# Fitting an antibody to an ACB domain

How can an antibody grip a surface that mixes charged side chains, nonpolar patches on helices and the exposed backbone of a loop? Burying the nonpolar parts is favorable, but every polar group taken out of water needs a new partner. This is the problem posed by a site on an ACB domain-containing protein from Ditrysia.

Target sequence: MSLDEQFSKVSTSVRNWKTTPSNDENLALYSLYKQATIGDVNIAEPSGMVENAKFKAWSGRKGISQDDAKKQYIDLAEKLAPKYA

Starting antibody Fv: VH: EVQLVQSGAEVKKPGSSVKVSCKASGYTFDEHFMHWVRQAPGQGLEWIGEIDPEDGNTKYNQKFKDRATLTVDKSTSTAYMELSSLRSEDTAVYYCARDYGFILKRGLDVWGQGTLVTVSS VL: DIQMTQSPSSVSASVGDRVTITCKASQSINDHLAWYQQKPGKSPKLLIYKAFGLQSGVPSRFSDSGSGTDFTLTISSLQPEDFATYFCQQGYTRPRTFGGGTKVEIK

Predicted structure:
Amino acid sequence: MSLDEQFSKVSTSVRNWKTTPSNDENLALYSLYKQATIGDVNIAEPSGMVENAKFKAWSGRKGISQDDAKKQYIDLAEKLAPKYA
Amino acid sequence: EVQLVQSGAEVKKPGSSVKVSCKASGYTFDEHFMHWVRQAPGQGLEWIGEIDPEDGNTKYNQKFKDRATLTVDKSTSTAYMELSSLRSEDTAVYYCARDYGFILKRGLDVWGQGTLVTVSS
Amino acid sequence: DIQMTQSPSSVSASVGDRVTITCKASQSINDHLAWYQQKPGKSPKLLIYKAFGLQSGVPSRFSDSGSGTDFTLTISSLQPEDFATYFCQQGYTRPRTFGGGTKVEIK
Repeated sequence: MSLDEQFSKVSTSVRNWKTTPSNDENLALYSLYKQATIGDVNIAEPSGMVENAKFKAWSGRKGISQDDAKKQYIDLAEKLAPKYA
Repeated sequence: EVQLVQSGAEVKKPGSSVKVSCKASGYTFDEHFMHWVRQAPGQGLEWIGEIDPEDGNTKYNQKFKDRATLTVDKSTSTAYMELSSLRSEDTAVYYCARDYGFILKRGLDVWGQGTLVTVSS
Repeated sequence: DIQMTQSPSSVSASVGDRVTITCKASQSINDHLAWYQQKPGKSPKLLIYKAFGLQSGVPSRFSDSGSGTDFTLTISSLQPEDFATYFCQQGYTRPRTFGGGTKVEIK
């Protein structure tokens, strides 16, 4: 299975987990997902509590390649799956 | 400003279907699950289901699984709920609501204004 | 399914009173509880998501406590605009479930 196929399968699974991760775990997964799918943050800092939290988490991944972000996302998801899948 | 704007009130006969729209603005549409919740007159809130706008994947409350259909149109940032085989007990205000959580479901931080659906013979 | 048992179903109170509403989950939901306020003819408004605190623009007289199965919403000094129905909701697992509501009325 290619990295892209594995990433797509894992990210679909995460979205369908039975129970909900903590805020920090959610932001870690979200930020790696954005870095993996888009790359470095490419928006201006937004207002709004949720939108700003998403921006700050994504900004923290700047410089990680898209492929490395996919690998890190998969690793984190596999670590969290016993608690939430 | 994050907004959810729903289609107008509907009056329906038993056995028919209704489709309610919910247009989203002010945020990245496919990053938040969309939920549908209803409230019968003088009653509490009942979760109908949720849809992932990125891929259209749905989960339903078992009570509605055979009658409810949730869809999205990403190009217009619009979510839809269709409820078939309507009965008088389906008379309610139907809400769309955005999930607070970042892709993963947490709570409902933005609600549409509600759509009254009245089912009467 | 996780049942959310909310009490009381109604409370009559005066401006300035301390109002306490409880919500019990049939199993642990960790801290994935939200509180909503709904005024007549309006959609629900998110007040508090336990893990994230007060929503923007929500007065500090609203607070919550608890974790696991037992949760409380407190209004420390009731104001005229607080007369409404309040709902709890668990966001831990599917289906999402709500408490039956607590109507806060003028005494």

All structures and binding outcomes here are computer predictions, not measurements. Numbering is sequential along each chain. Antibody residues carry the label VH or VL, and all others belong to the target. Each variant is made from the template, the best design so far, and its mutations are carried forward only if it replaces that template.

## 1. VL R96W

Imagine an antibody that differs from the starting template only by VL R96W. How does its affinity compare?

Result: Predicted affinity is roughly unchanged. The CDR-L3 arginine only grazes target T20, and tryptophan finds no lasting contact. Neither side chain appears to contribute much, and the template stays.

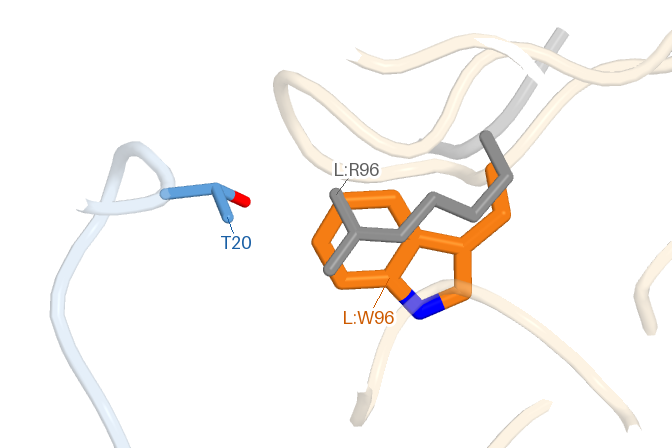
VL R96W near target T20, with the old side chain gray, the new one orange and the target blue. Only one of the repeated predictions is pictured each time, with dashes for its possible hydrogen bonds; a bond that most other predictions lack is treated as absent in the text.

## 2. VH K105A

Would VH K105A be preferred over the template for engaging the target?

Result: Yes, it is predicted to bind better and becomes the template. This CDR-H3 position gives up a backbone hydrogen bond to target T20, and alanine just brushes N26. Elsewhere, the VH Y100 backbone gains a hydrogen bond to K54 and VL F52 meets V50, while VH E31 and VH H32 lose their links to K54 and VH R98 its salt bridge to E51. Removing the long, charged side chain may let the loop settle differently.

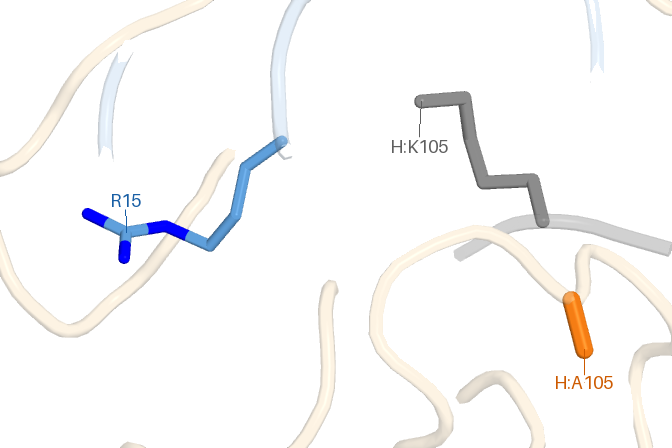
VH K105A with target R15.

## 3. VH Y100P/VL F52Y

Should VH Y100P/VL F52Y be avoided?

Result: Yes, predicted binding drops. Proline keeps both the packing against target V50 and the backbone hydrogen bond to K54. The new CDR-L2 tyrosine retains N23 and V50 and adds M49. These contacts do not explain the decline, and neither mutation is tested alone.

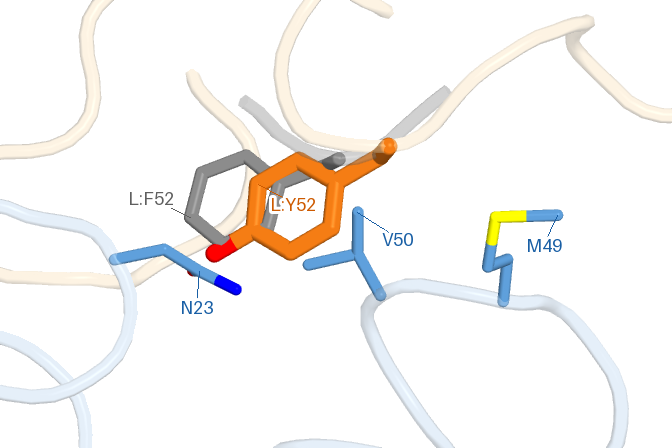
VL F52Y with target N23, M49 and V50.

## 4. VH N57L/VH F102L/VL L54I/VL T93P

What is the binding outcome of VH N57L/VH F102L/VL L54I/VL T93P?

Result: Modelled binding is impaired. VH N57L removes a hydrogen bond to target N16, and VL T93P removes one to the K18 backbone. Neighboring VL Y92 also loses its backbone pairing with T20. VH L102 trades L27 and V50 for Y30, while VL I54 remains at the fringe of M49. The missing hydrogen bonds are a plausible cost, though no single mutation can be blamed.

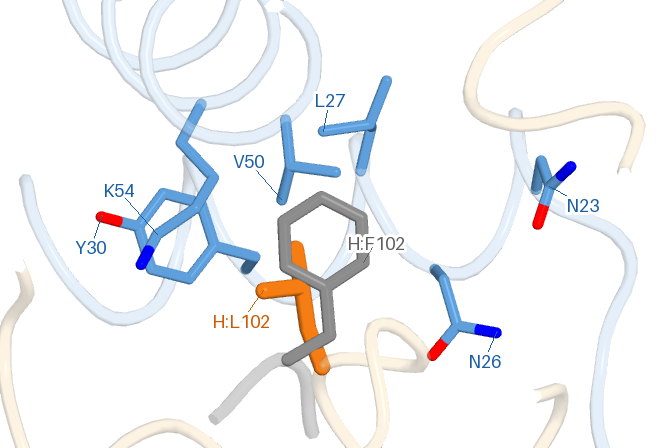
VH F102L among target L27, Y30, V50 and K54.

## 5. VH D55S/VH I103R/VL H32Q/VL S56N

Assuming VH D55S/VH I103R/VL H32Q/VL S56N were built, would it beat the template?

Result: Probably not; it is expected to fall short. VH D55S removes a salt bridge to target R15, while VH I103R brings a positive charge close to that same arginine and gives up packing with L29 and Y30. Together they probably make the surroundings of R15 less favorable. VL H32Q also drops a hydrogen bond to the T20 backbone, and VL N56 stays peripheral.

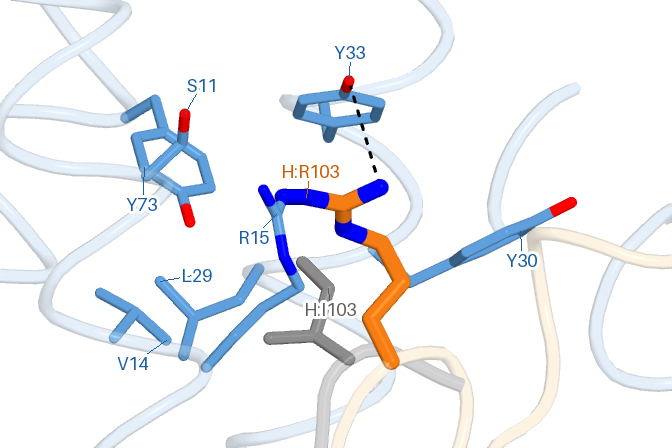
VH I103R among target R15, L29, Y30 and Y33.

## 6. VH G101R/VH I103E

Imagine the template altered only by VH G101R/VH I103E. How does its affinity compare?

Result: Predicted affinity is lower. Arginine replaces a glycine that skims target K54, and its charge ends up near R15. Glutamate makes a backbone hydrogen bond to N26 but loses the isoleucine's packing against R15, L29, Y30 and Y33. Charge repulsion and lost nonpolar contact could both contribute.

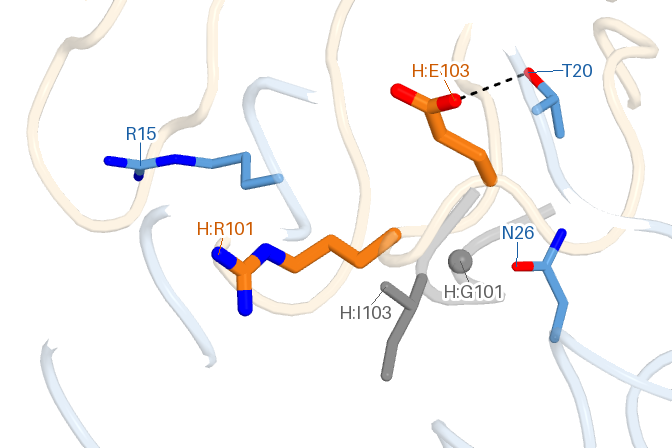
VH G101R/VH I103E near target R15, T20 and N26, with the old binder laid onto the new pose.

## 7. VL R94Y

Would VL R94Y be preferred over the template?

Result: No, the template is predicted to bind better. The CDR-L3 arginine hydrogen-bonds to the backbone of target W17, whereas tyrosine only brushes W17 and K18. Arginine's long reach and multiple donors probably suit an exposed carbonyl better than a rigid ring does. Other contacts shift too: VH R98 regains E51, and VH Y100 loses its bond to K54.

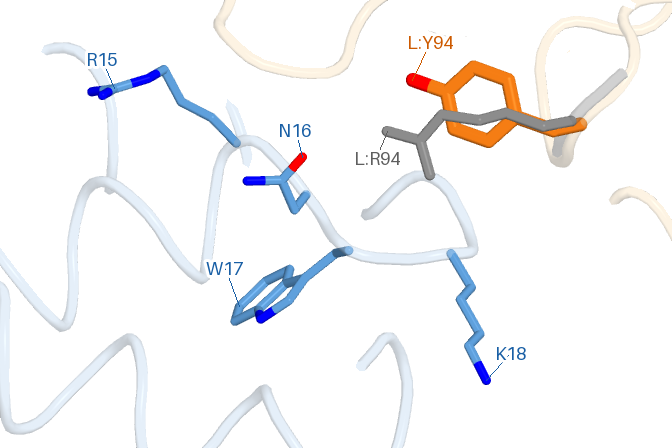
VL R94Y beside target R15, N16, W17 and K18.

## 8. VH F102Q

Should VH F102Q be avoided?

Result: Not necessarily; it is predicted to be neutral, and the template stays. Phenylalanine lies against target L27, V50 and K54, while glutamine rests on Y30. Since a polar side chain does about as well, the phenyl ring's contacts seem replaceable.

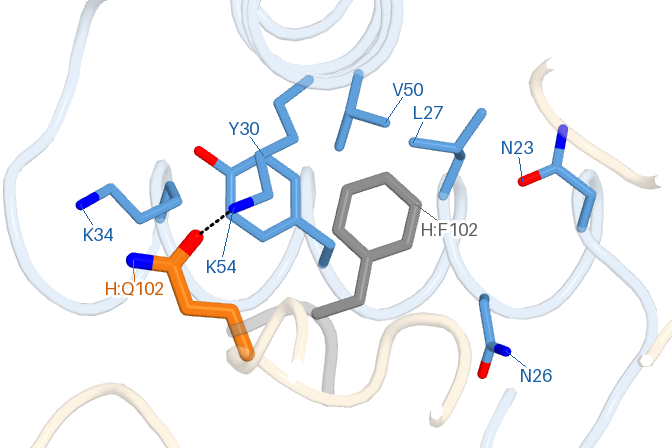
VH F102Q among target L27, Y30, V50 and K54.

## 9. VH E31N/VH D52Q/VL Y92Q/VL R94W

How does binding fare with VH E31N/VH D52Q/VL Y92Q/VL R94W?

Result: Predicted binding is severely impaired. In the template, VH E31 and VH D52 form salt bridges with target K34 and R15, VL Y92 lies against T19 and T20, and VL R94 bonds to the W17 backbone. The variant cannot be placed reliably on the target, so its contacts are unknown. Disturbing several attachment points at once is a likely cause.

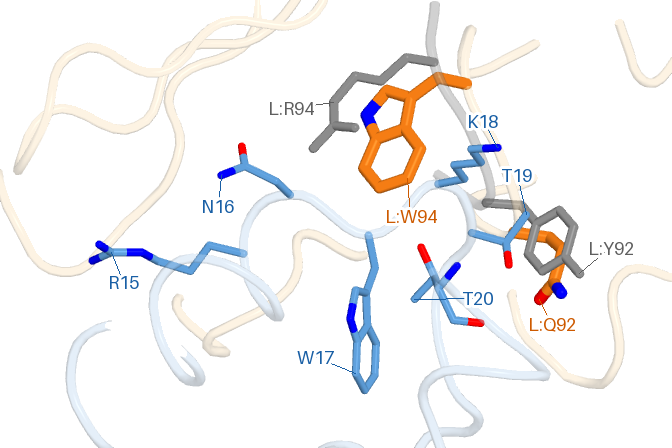
VL Y92Q/VL R94W with target residues R15 through T20.

## 10. VH N57Q/VH Y100P/VH F102G/VH L104P

If VH N57Q/VH Y100P/VH F102G/VH L104P were built, would it outdo the template?

Result: Probably not; its computed binding is weaker. VH Q57 and VH P100 preserve their predecessors' contacts. VH L104, however, nestles among target V14, R15, W17, P21 and N26, and proline only skims T20 and N26. Glycine likewise gives up the packing of VH F102. Lost contact surface may be responsible, and two prolines and a glycine could also reshape CDR-H3.

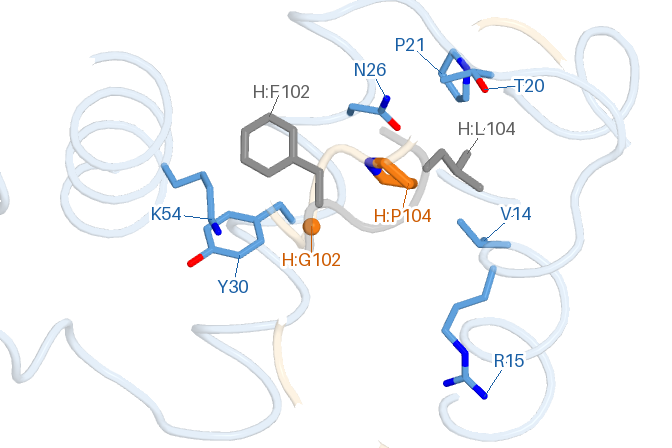
VH F102G/VH L104P with target V14, R15, P21, N26 and Y30.

## 11. VL D31E

Imagine a version that differs from the template only by VL D31E. How does its affinity compare?

Result: Predicted affinity is higher, and this variant becomes the template. The CDR-L1 aspartate has no stable contact, while glutamate just reaches target S22 and N23. One extra methylene may bring the same charge within range of these polar residues, although such light contact is only a partial explanation.

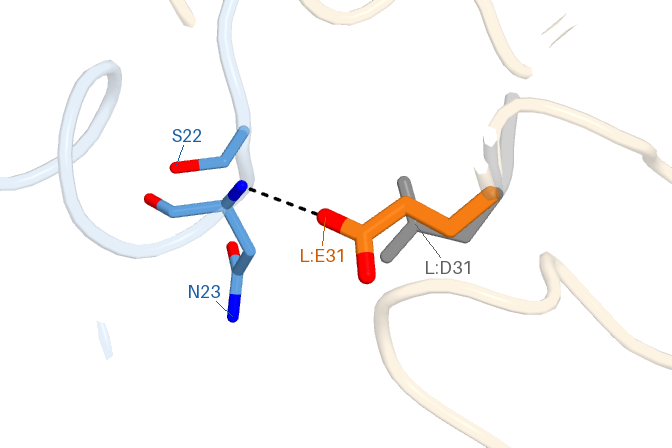
VL D31E beside target S22 and N23.

## 12. VH Y100D/VH G101N/VL H32Q/VL L54F

Would VH Y100D/VH G101N/VL H32Q/VL L54F be preferred for engaging the target?

Result: No, the prediction favors the template. VH D100 gains a salt bridge to target K54 but surrenders the backbone bond to it and the packing on V50. VL H32Q again loses a hydrogen bond to the T20 backbone, and VH D55 parts from R15. VH N101 has no lasting contact, and VL F54 only grazes M49. The new ion pair apparently fails to repay the losses.

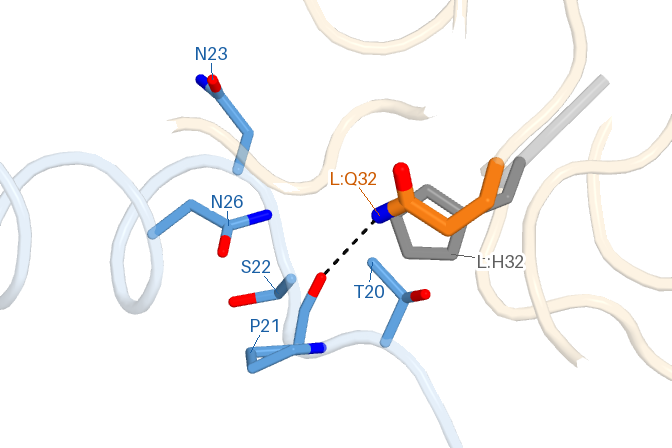
VL H32Q near target T20, P21 and S22.

## 13. VL G91E

Should VL G91E be avoided?

Result: Yes, predicted binding drops sharply. The backbone hydrogen bond from this CDR-L3 position to target T20 survives, so the contacts leave the loss unexplained. One possibility is that a site occupied by glycine has no room for a charged side chain.

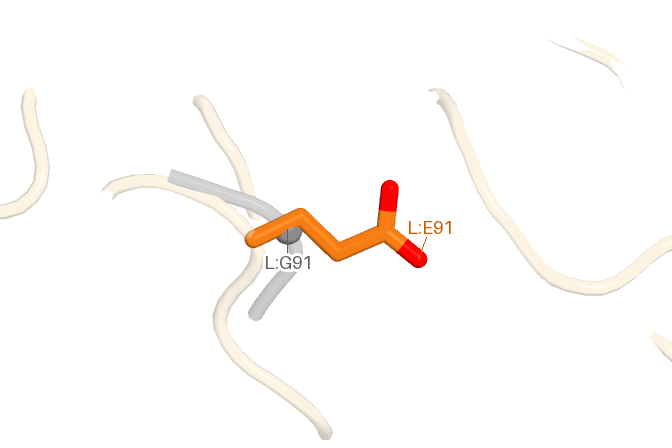
VL G91E, with no target residue close enough to be drawn.

## 14. VH D52S/VH I103Y/VH R106H/VL Y92F

What is the binding outcome of VH D52S/VH I103Y/VH R106H/VL Y92F?

Result: Modelled binding is essentially unchanged, so the template stays. VH D52S loses a salt bridge to target R15. Where isoleucine touches V14 and R15, VH Y103 spreads across V14, L29, Y30, Y33 and Y73, hydrogen-bonding to Y73 and, through its backbone, to N26. VH H106 settles against T20, and VL F92 keeps the tyrosine's contacts. Gains and losses may cancel.

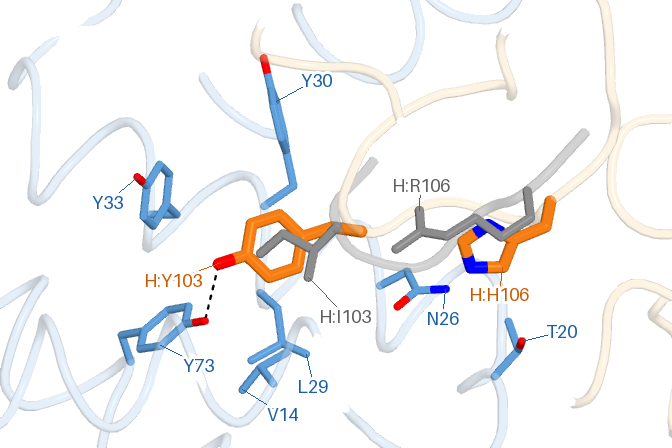
VH I103Y/VH R106H among target V14, T20, Y30, Y33 and Y73.

## 15. VH T58A/VL A51G

Assuming VH T58A/VL A51G were built, would it beat the template?

Result: Most likely, yes; it is predicted to bind better and becomes the template. VH position 58 has no steady contact before or after, and VL position 51 only brushes target N23. Next door, however, the VL K50 backbone gains a hydrogen bond to N23. Glycine may let CDR-L2 adjust, though the two mutations' effects cannot be separated.

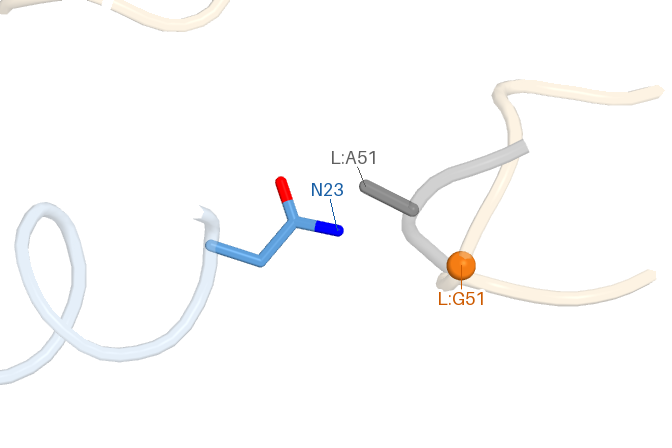
VL A51G beside target N23.

## 16. VH H32Y/VH F102Y/VL N30T/VL Q55E

Imagine the template carrying VH H32Y/VH F102Y/VL N30T/VL Q55E. How does its affinity compare?

Result: Predicted affinity is higher, and all four mutations enter the template. VH Y32 hydrogen-bonds to target E51 and K54, where histidine scarcely reaches K54. VH Y102 shifts from L27, V50 and K54 to R15, Y30 and Y33, while VH I103 picks up K54. VL T30 has no steady contact, and VL E55 just skims V50. The tyrosines, each offering a ring and a hydroxyl, seem the likeliest contributors, but neither is isolated.

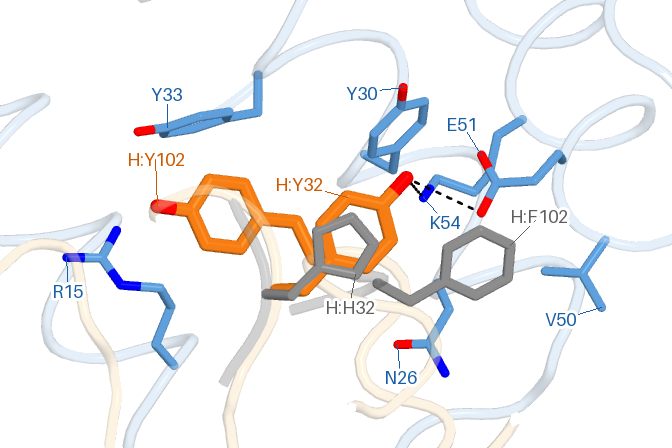
VH H32Y/VH F102Y with target R15, Y30, Y33, E51 and K54.

## 17. VH Y100G/VH Y102F/VL E31D/VL G51A

Would VH Y100G/VH Y102F/VL E31D/VL G51A be preferred over the template?

Result: No, the template is predicted to bind far better. Three of these mutations restore starting residues. VH F102 leaves target R15, Y30 and Y33, and VL D31 loses the glutamate's packing on S22 and hydrogen bonds to N23, although VL A51 presses against N23. VH G100 hardly reaches V50 and K54, and VH Y32 loses both its hydrogen bonds. The damage probably reflects several weakened patches.

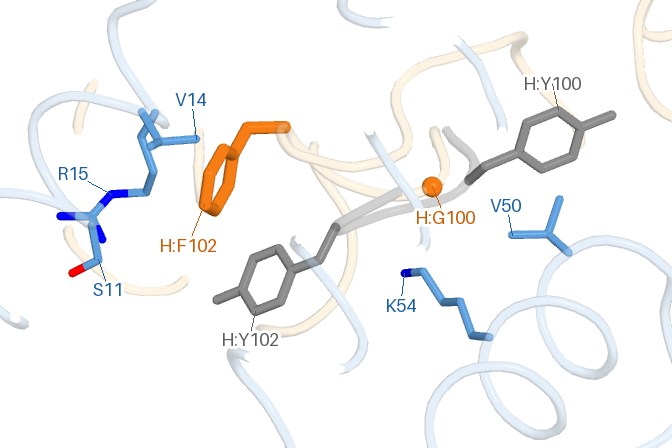
VH Y100G/VH Y102F with target R15, V50 and K54, the old binder laid onto the new pose.

## 18. VH Y100V

Should VH Y100V be avoided?

Result: Not necessarily; its predicted effect is neutral, and the template stays. Valine retains the packing on target V50 and the backbone bond to K54, and also meets E51. Nearby contacts rearrange, with VH Y32 losing its bond to K54. An aromatic ring seems unnecessary at this position.

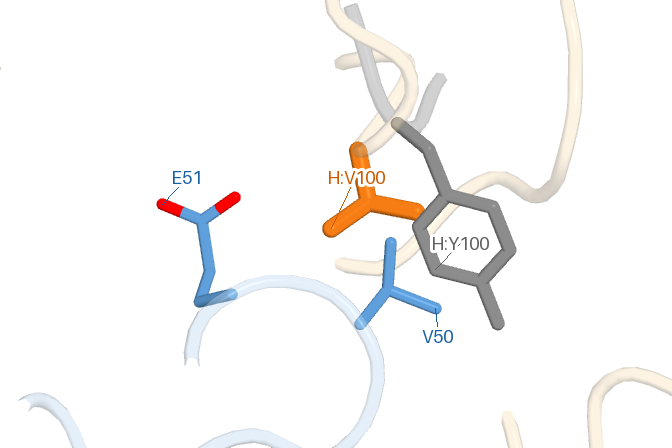
VH Y100V beside target V50 and E51.

## What this target wants

The best design is variant 16, predicted to bind far better than the start, with a confidently modelled interface. It carries VH H32Y/VH T58A/VH F102Y/VH K105A and VL N30T/VL D31E/VL A51G/VL Q55E.

Final sequences: VH: EVQLVQSGAEVKKPGSSVKVSCKASGYTFDEYFMHWVRQAPGQGLEWIGEIDPEDGNAKYNQKFKDRATLTVDKSTSTAYMELSSLRSEDTAVYYCARDYGYILARGLDVWGQGTLVTVSS VL: DIQMTQSPSSVSASVGDRVTITCKASQSITEHLAWYQQKPGKSPKLLIYKGFGLESGVPSRFSDSGSGTDFTLTISSLQPEDFATYFCQQGYTRPRTFGGGTKVEIK

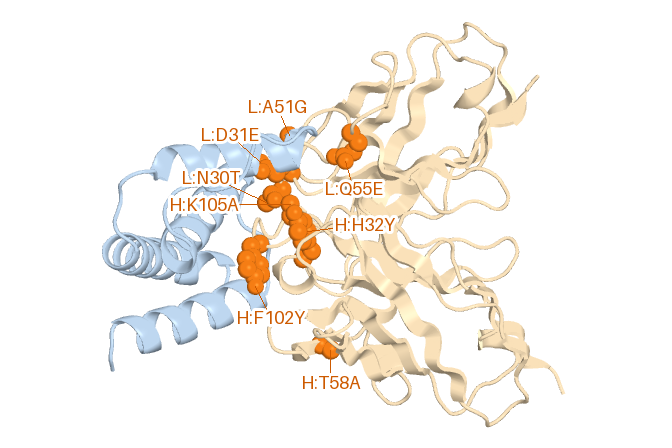
The whole final complex, with the target pale blue, the binder pale orange and side chains that differ from the start as orange spheres.

Along the target stretch from W17 to N23, the predictions favor hydrogen bonding from the light chain, much of it involving backbone atoms. Single mutations support glycine at VL 91, arginine at VL 94 and glutamate over aspartate at VL 31. VL H32, VL K50, VL Y92 and VL T93 complete the network.

Against the helices, they favor uncharged packing side chains in CDR-H3: tyrosine or valine at VH 100 for target V50, with VH Y102 and VH I103 around Y30. VH L104 covers nearby P21, and alanine is preferred to lysine at VH 105. Around this core, VH E31 pairs with target K34, VH D52 and VH E54 pair with R15, and VH Y32 bonds to E51 and K54.

The predictions most directly disfavor glutamate at VL 91 and tyrosine at VL 94. Less certainly, because the mutations come in groups, they argue against placing positive charge near target R15, putting either charge at VH 103, introducing proline into the contact loops, or removing several polar anchors at once.